Designing a nanobody against a Cys-tRNA deacylase

The target is the Cys-tRNA(Pro)/Cys-tRNA(Cys) deacylase of Ketogulonicigenium vulgare, or possibly one domain of it. The binding site spans strands, helices and connecting loops, and the binder is a 122-residue nanobody. All structures and outcomes here are computed predictions, plausible but untested by experiment.

Target sequence: MASTRGTLALSKAGISFSLHPYDYDPKAEHTGLAAAEALGLDPAIMLKTLMIEVDGKPACVAIPAGNSLSMKRAAAAFGAKQAAMMSVPKAEKLSGYHVGGIGPFGQMRPIRTVFEESAMSGPVIYINAGQRGLIMGIAPDDAARFLQAQIAPLVA

Starting nanobody: QVQLQESGGGLVQAGDSLRLSCTTSGSGFKYYIFGWFRQAPGEEREFGASILGKRGTNYADSVKGRFTISRDNAKNTVYLQMNSLKAEDTAVYYCAADLFPSIGDASSYKYWGQGTQVTVSS

The two are predicted to dock like this:
Amino acid sequence: MASTRGTLALSKAGISFSLHPYDYDPKAEHTGLAAAEALGLDPAIMLKTLMIEVDGKPACVAIPAGNSLSMKRAAAAFGAKQAAMMSVPKAEKLSGYHVGGIGPFGQMRPIRTVFEESAMSGPVIYINAGQRGLIMGIAPDDAARFLQAQIAPLVA
Amino acid sequence: QVQLQESGGGLVQAGDSLRLSCTTSGSGFKYYIFGWFRQAPGEEREFGASILGKRGTNYADSVKGRFTISRDNAKNTVYLQMNSLKAEDTAVYYCAADLFPSIGDASSYKYWGQGTQVTVSS
Repeated sequence: MASTRGTLALSKAGISFSLHPYDYDPKAEHTGLAAAEALGLDPAIMLKTLMIEVDGKPACVAIPAGNSLSMKRAAAAFGAKQAAMMSVPKAEKLSGYHVGGIGPFGQMRPIRTVFEESAMSGPVIYINAGQRGLIMGIAPDDAARFLQAQIAPLVA
Repeated sequence: QVQLQESGGGLVQAGDSLRLSCTTSGSGFKYYIFGWFRQAPGEEREFGASILGKRGTNYADSVKGRFTISRDNAKNTVYLQMNSLKAEDTAVYYCAADLFPSIGDASSYKYWGQGTQVTVSS
């Protein structure tokens, strides 16, 4: 059974989740879409985790893998004026995960997370568990409650 | 509120193939993870195969390469194609489903069918 800081944290909290290994393609341009294709899942409920900066402070957002982040909506969701993508080295340092395997659970630093509202109305979402080639399924309400995350419009 | 019904079991000879079906009723078929488990007399239920989505499959080592799990969302049906059957494959086969199971752990699945008998004679 694969284990990450995120899966350990969720297990310790008594939260149910499923784990799904897949063949990670390090050359894929869009890691989240590649994961959805590998598992044969609807991309609308396969979320990608993006590390961003809002007015220079770190933040985390989760949006459907087939969508693009609106920097304006991301800034608004955090009560900030501007948002920008975080550099890969900083994202890896702050999350404690490697790019292609970044998820919102069990990050090394306490970083606020917001989920895209259009993905959160069904019974399950899929998101990286904190390891390349490892996807977890979790109830949207459990994910948001565990992370104390807001749900807001984020996509373009 | 998912109900599962297996079919397709029977008596076959070693080396034969057999296809099991698991038909579901209720809503939400596309969101469920489905598993096939089997139980020989006097033994615990043993994991056979599972499927998430169309391609997220897992197999026990004892059946890998011989069994194939698949699903048809239009028919709300999960299949287990069993090839090169052996006497050791004799068991009652159960279909199981859950939103968040621990894949190989029978106790983590909420919904179960009644089972279908597969008997492989040598």

Numbering runs sequentially along each chain, without an antibody scheme. Every change is in the binder, and the residues it is said to contact are the target's. Each design is built from, and compared with, the best so far, called the working design.

1. In CDR3, Phe100 rests against target Ser16, Phe17, Val124, Gly137, Ile138 and Ala139. Is Phe100→Ser a predicted gain, a loss or neutral for binding? A large loss. The model cannot place this design reliably on the target. Serine is small and polar, and probably leaves this largely nonpolar patch uncovered.

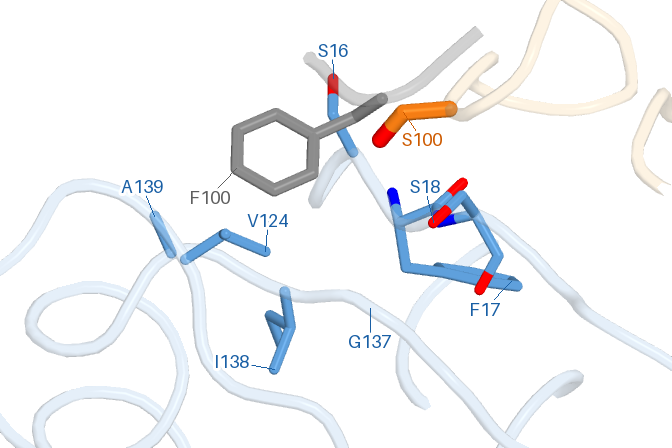
Phe100→Ser near target Phe17, Val124 and Ile138, with the old side chain gray, the new one orange and target residues blue. Each close-up shows one of several predicted models, with close polar atoms joined by dashes; the text goes by what most predictions agree on, which may be fewer bonds.

2. Ile33, in CDR1, lies against target His20. True or false: Ile33→Ser is predicted to favor binding over the working design. False; it is expected to disfavor binding heavily. No dependable binding arrangement emerges. The likely reason is that serine lacks the branched hydrocarbon that covers the histidine ring.

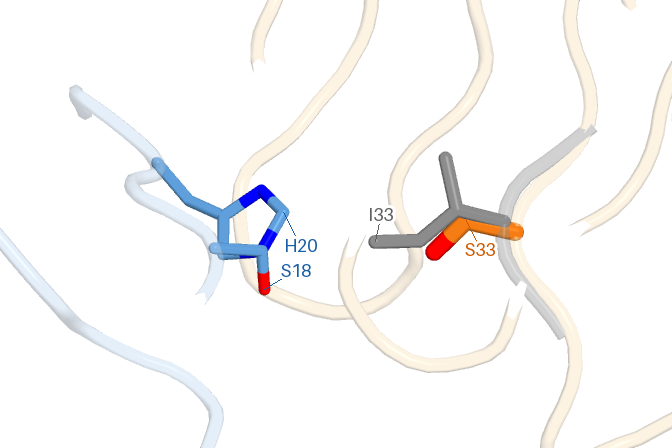
Ile33→Ser laid onto the earlier design's pose, beside target Ser18 and His20.

3. The backbone of Lys54, in CDR2, hydrogen-bonds to that of target Leu39 and Gly40. In CDR3, Pro101 grazes Phe17 and Ser18, and Ile103 grazes Leu19 and His20. Is the interaction likely to be reinforced by Lys54→Asn + Pro101→His + Ile103→Leu? No, it is predicted to be badly undermined, and the nanobody's position becomes uncertain. Asparagine could make the same backbone bonds and the other contacts are light, so the contacts do not explain this result.

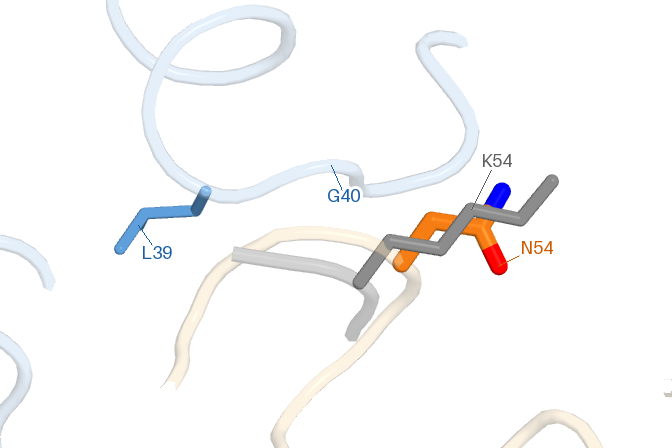
Lys54→Asn beside target Leu39 and Gly40.

4. Leu99, in CDR3, only brushes target Ser18 and Pro123. Does the model suggest that Leu99→Asn favors binding or disfavors it? It disfavors it. Asn99 makes faint contact with Pro123, Val124 and Tyr126. A polar amide probably suits these mostly nonpolar neighbors less well than leucine does.

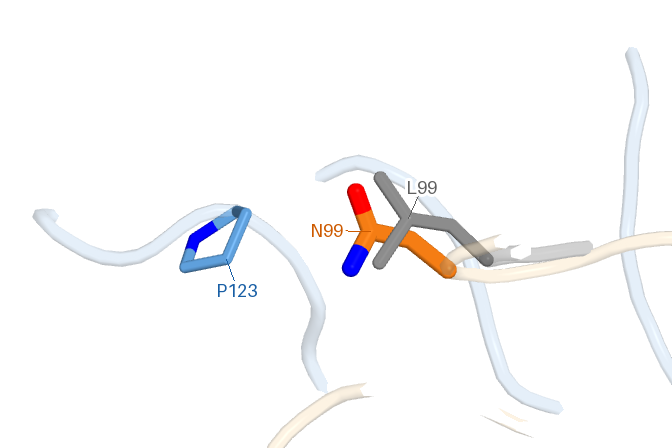
Leu99→Asn beside target Pro123.

5. Tyr31, in CDR1, sits against target Ile45, Pro123 and Val124. Is the Tyr31→Trp design predicted to bind more strongly or more weakly than the working design? More strongly. Trp31 meets the same residues, and its broader ring system probably covers their nonpolar surface more fully. The working design now carries Trp31.

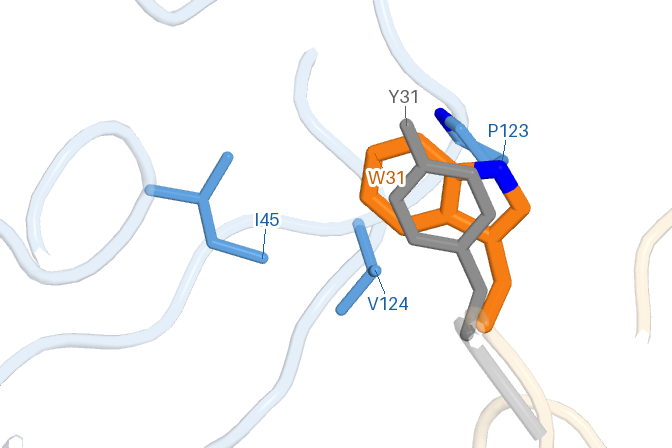
Tyr31→Trp among target Ile45, Pro123 and Val124.

6. In CDR2, Leu52 nestles against target His20, Leu41 and Tyr126, and Gly53 skims Leu39, Gly40 and Leu41. Phe100 covers the patch around Phe17 and Ile138. Would you call Leu52→Phe + Gly53→Asp + Phe100→Leu a gain, a loss or neutral for predicted binding? A large loss, with no trustworthy placement on the target. Added bulk at 52, a charge at 53 or the altered shape at 100 could each contribute.

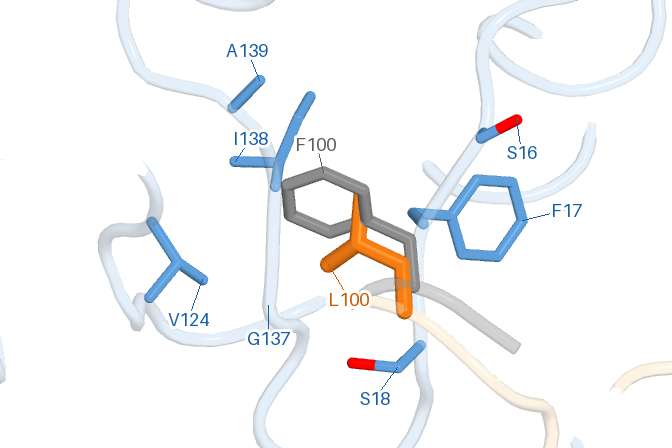
Phe100→Leu near target Phe17, Val124 and Ile138.

7. Leu52 contacts target His20, Leu41 and Tyr126, while Leu99 lightly meets Ser18 and Pro123, and Ile103 lightly meets Leu19 and His20. True or false: Leu52→Tyr + Leu99→Phe + Ile103→Arg should favor binding in the model. False; predicted binding is far poorer, and the model finds no convincing fit. All the new side chains are larger, so crowding is plausible, but this design cannot show where.

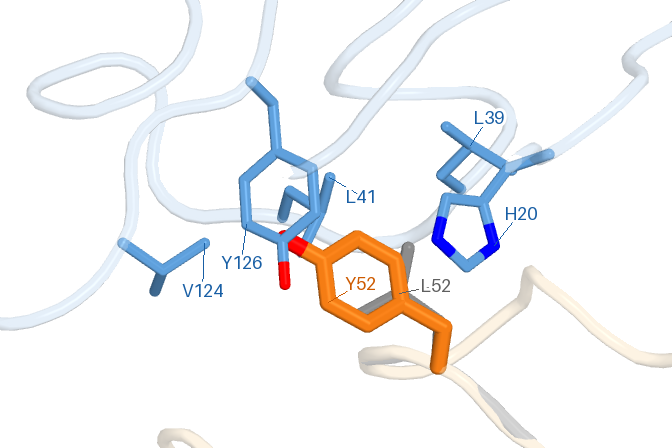
Leu52→Tyr laid onto the earlier design's pose, near target His20, Leu41 and Tyr126.

8. Trp31 covers target Ile45, Pro123 and Val124, and Gly53 skims Leu39 to Leu41. Arg55, in CDR2, lies along Glu37 and Leu39, forming a salt bridge with Glu37 and hydrogen bonds to the backbone of both. Is Trp31→Met + Gly53→Met + Arg55→His likely to reinforce the interaction? No, it is expected to weaken it severely. How this design would sit is unresolved. Histidine, short and mostly uncharged, probably cannot replace the salt bridge, though either methionine may also hurt.

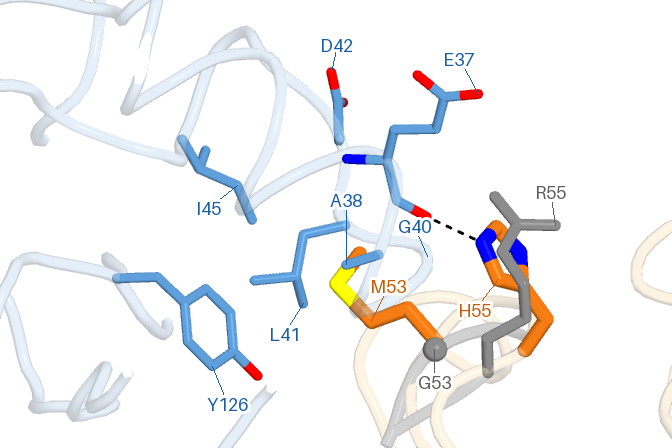
Arg55→His + Gly53→Met near target Glu37, Gly40 and Leu41.

9. Gly53 lies close to target Leu39 to Leu41, Arg55 pairs with Glu37, and Leu99 brushes Ser18 and Pro123. Is Gly53→Thr + Arg55→His + Leu99→Val predicted to favor binding or disfavor it? To disfavor it strongly, leaving no reliable model of the complex. Like the previous design, this one puts a side chain at 53 and histidine at 55. Either could disturb CDR2, and valine's part is unknown.

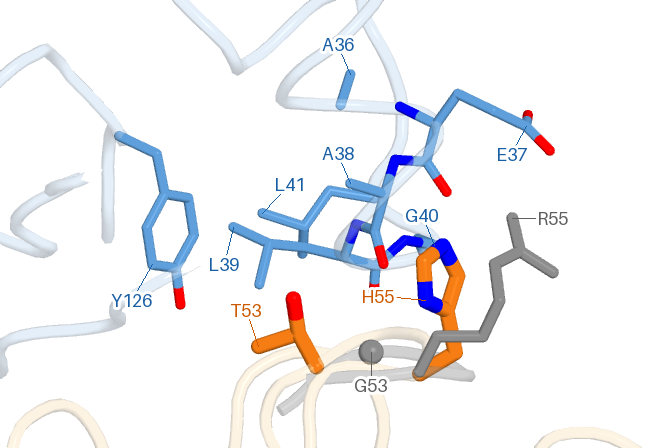
Arg55→His + Gly53→Thr laid onto the earlier design's pose, near target Glu37, Leu39 and Gly40.

10. Leu52 sits among target His20, Leu41 and Tyr126. Does Leu52→Tyr alone make a stronger or weaker predicted binder than the working design? A much weaker one, which the model cannot seat with any certainty. The space probably accepts a compact aliphatic group but not a long aromatic one. This change could by itself account for the result of design 7.

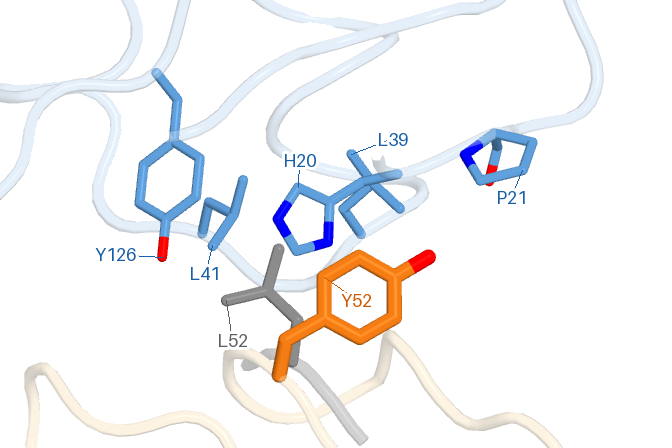
Leu52→Tyr near target His20, Leu41 and Tyr126.

11. Trp31 lies on target Ile45, Pro123 and Val124, and Ile33 on His20, while Asn58 in CDR2 has no consistent partner. Is Trp31→Phe + Ile33→Ala + Asn58→Ser a gain, a loss or neutral for modeled binding? A large loss. Phe31 keeps the same partners, but neither Ala33 nor Ser58 holds a contact. Binder Leu99 settles against Pro123, and Phe100 loses Ser16. Uncovering His20 would fit the result of design 2, although the smaller ring at 31 may share the cost.

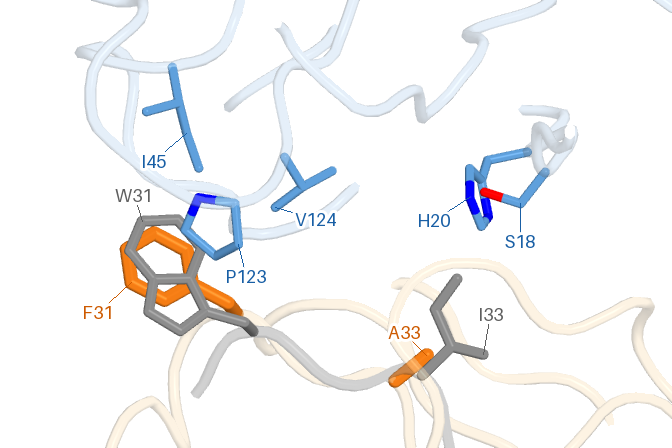
Trp31→Phe + Ile33→Ala near target His20, Ile45, Pro123 and Val124.

12. Ile33 leans on target His20. True or false: relative to the working design, Ile33→Val is expected to favor binding. False; predicted binding is about unchanged. Val33 only grazes His20, while binder Leu99 gains contact with Pro123 and Phe100 with Ser18. Valine apparently keeps enough branched, nonpolar bulk, and the new contacts may offset its shorter reach. The working design retains Ile33.

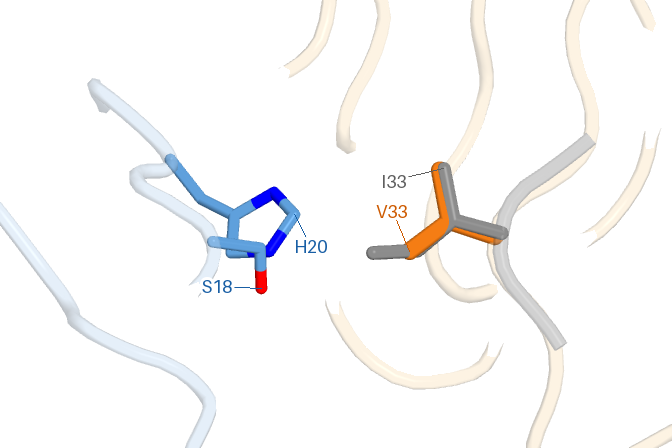
Ile33→Val beside target Ser18 and His20.

13. Leu99 makes light contact with target Ser18 and Pro123. Is the interaction likely to be reinforced by Leu99→Ile? No, it is likely undermined. Ile99 actually presses more closely on Pro123 and Val124, so the contacts do not explain the predicted loss. Branching next to the backbone may suit this loop poorly.

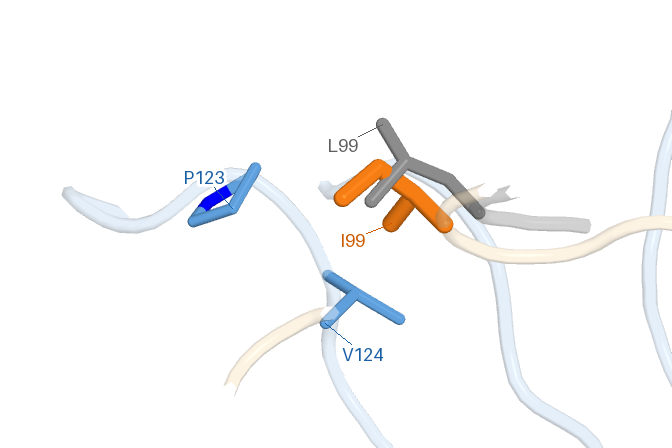
Leu99→Ile beside target Pro123 and Val124.

14. Leu52 contacts target His20, Leu41 and Tyr126, Arg55 bonds to Glu37 and Leu39, and Pro101 grazes Phe17 and Ser18. In the model, does Leu52→Ile + Arg55→Lys + Pro101→Val favor binding or disfavor it? It favors it. Ile52 keeps leucine's partners. Lys55 gives up the hydrogen bond to the Glu37 backbone, but retains the salt bridge and the Leu39 backbone bond, and lies along Leu39 and Gly40. Val101 makes a backbone hydrogen bond to Ser18. Keeping the size at 52 and the charge at 55 while adding this bond may explain the gain, though no change is isolated. All three enter the working design.

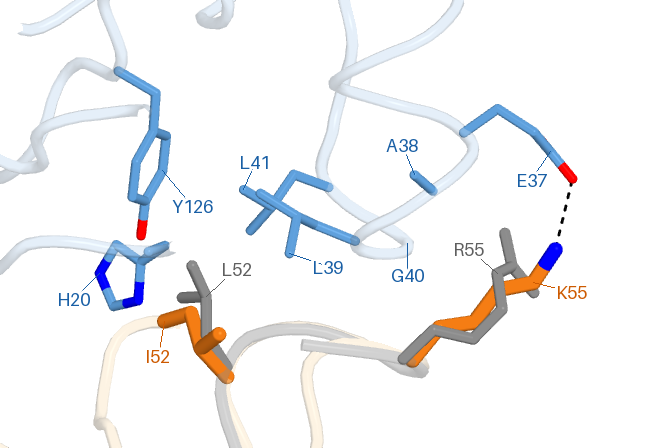
Arg55→Lys + Leu52→Ile near target His20, Glu37, Leu39, Leu41 and Tyr126.

15. Ile33 meets target His20, Phe100 covers the patch around Phe17 and Ile138, and Val101 hydrogen-bonds to Ser18. Is the Ile33→Val + Phe100→Thr + Val101→Pro design expected to be a stronger or weaker binder than the working design? Stronger. Thr100 keeps Phe17, Val124, Gly137 and Ile138 but lets go of Ser16 and Ala139. Val33 brushes Ser18 and His20, Pro101 trades the hydrogen bond for faint contact with Phe17 and Ser18, and binder Leu99 closes on Pro123. Threonine's methyl group may supply nonpolar contact that serine could not, but the contacts do not clearly explain the gain, and no single change can take the credit. The working design adopts all three.

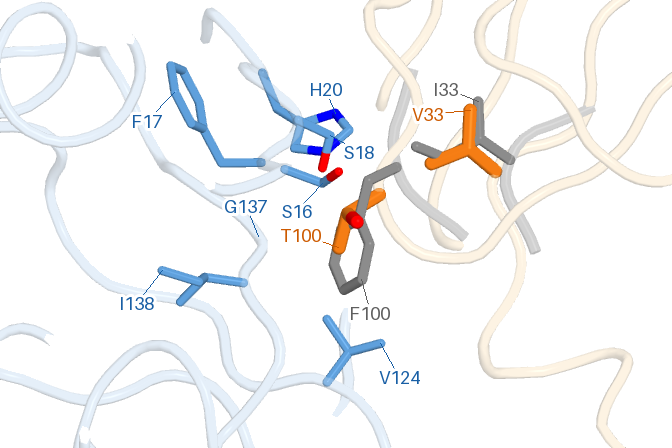
Phe100→Thr + Ile33→Val near target Phe17, His20, Val124 and Ile138.

16. Trp31 now rests on target Ile45, Gly122 and Pro123, and Ile52 on His20, Leu41 and Tyr126. Lys55 pairs with Glu37 and runs along Ala38 to Gly40. Should Trp31→Tyr + Ile52→Leu + Lys55→Gly count as a predicted gain, a loss or neutral? A large loss, with no credible binding geometry. Tyr31 and Leu52 both permit a defined complex in the starting design, so suspicion falls mainly on glycine, which removes the salt bridge and may loosen CDR2. Tyrosine probably adds to the cost.

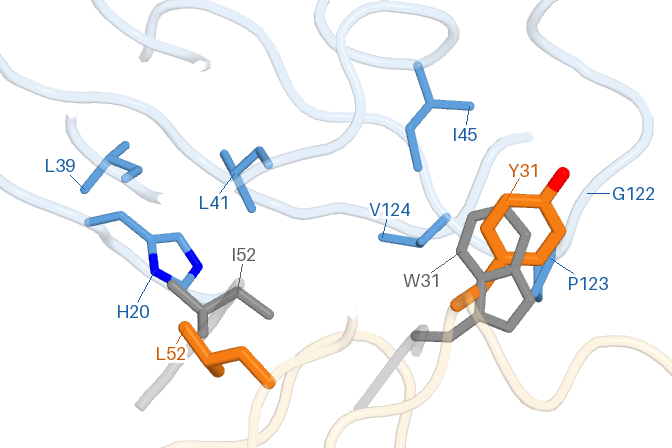
Trp31→Tyr + Ile52→Leu near target His20, Leu41, Ile45 and Pro123.

17. Gly53 skims target Leu39 to Leu41, Gly56 shares a backbone hydrogen bond with Leu39, and Thr100 contacts Phe17, Val124, Gly137 and Ile138. True or false: Gly53→Ser + Gly56→Leu + Thr100→Gln is predicted to favor binding. False; it is predicted to disfavor binding sharply, and the nanobody has no well-defined position. Replacing the glycines may distort CDR2, and glutamine's polar amide may suit the nonpolar patch poorly.

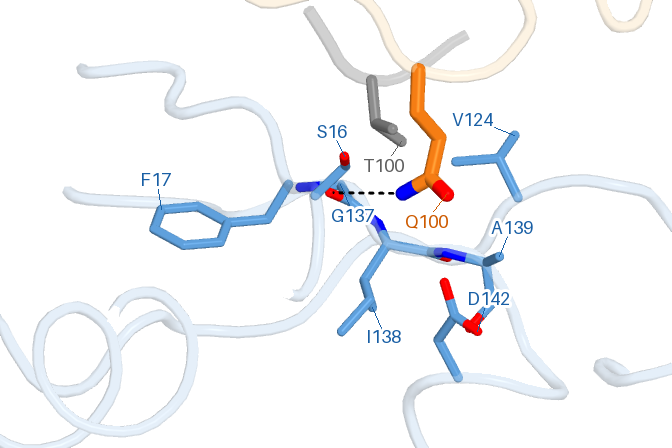
Thr100→Gln near target Phe17, Val124, Gly137 and Ile138.

18. Lys55 forms the salt bridge to target Glu37, Thr100 sits against Phe17, Val124, Gly137 and Ile138, and Ile103 grazes Leu19 and His20. Is Lys55→Asn + Thr100→Tyr + Ile103→His likely to reinforce the interaction? No, it is likely to undermine it greatly. Asn55 keeps its contact and backbone bond with Leu39 but loses the salt bridge. Tyr100 meets Ser16, Phe17, Ser18, Ile138 and Ala139, leaving Val124 and Gly137, and His103 has no lasting contact. The missing charge and the shifted contacts at 100 are both plausible causes.

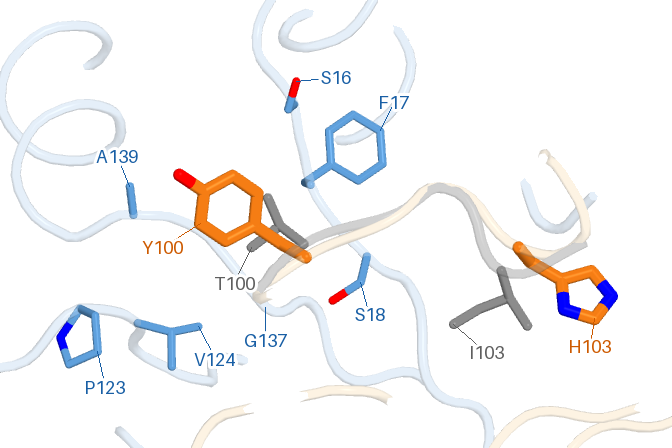
Thr100→Tyr + Ile103→His with target Phe17, Ser18, Val124 and Ala139.

The best overall is design 15, which differs from the start by Tyr31→Trp + Ile33→Val + Leu52→Ile + Arg55→Lys + Phe100→Thr. It is predicted to bind far better than the starting nanobody, and its interface is modeled with confidence.

Final nanobody: QVQLQESGGGLVQAGDSLRLSCTTSGSGFKWYVFGWFRQAPGEEREFGASIIGKKGTNYADSVKGRFTISRDNAKNTVYLQMNSLKAEDTAVYYCAADLTPSIGDASSYKYWGQGTQVTVSS

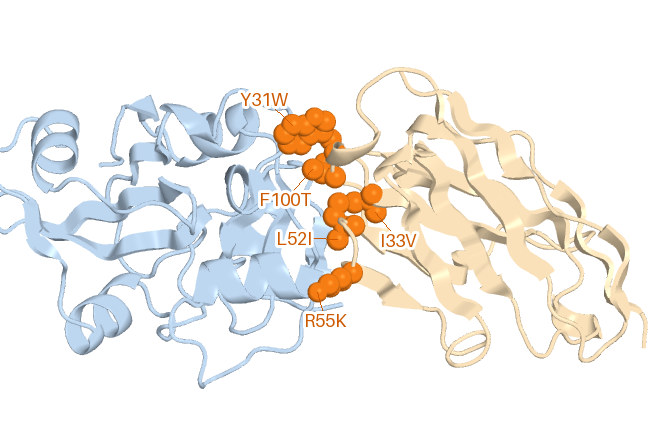
The whole final complex, with the target pale blue, the binder pale orange and side chains that differ from the start as orange spheres.

For this target, the predictions favor nonpolar contacts of the right size around a backbone-bonded CDR2. Binder position 31 does best with tryptophan over target Ile45 and Pro123. Position 52 suits isoleucine or leucine against His20, Leu41 and Tyr126, and position 33 suits isoleucine or valine near His20. Leucine is preferred at 99, beside Pro123 and Val124. At 100, threonine or phenylalanine covers Phe17, Val124, Gly137 and Ile138, with threonine in the best design. Binder residues 54 to 56 hydrogen-bond to the target backbone at Leu39 and Gly40, with lysine or arginine at 55 pairing with Glu37.

The predictions argue against serine at 33 or 100, tyrosine at 52, and asparagine or isoleucine at 99. They also favor keeping the positive charge at 55 and the glycines at 53 and 56, though that advice rests on designs with several changes at once.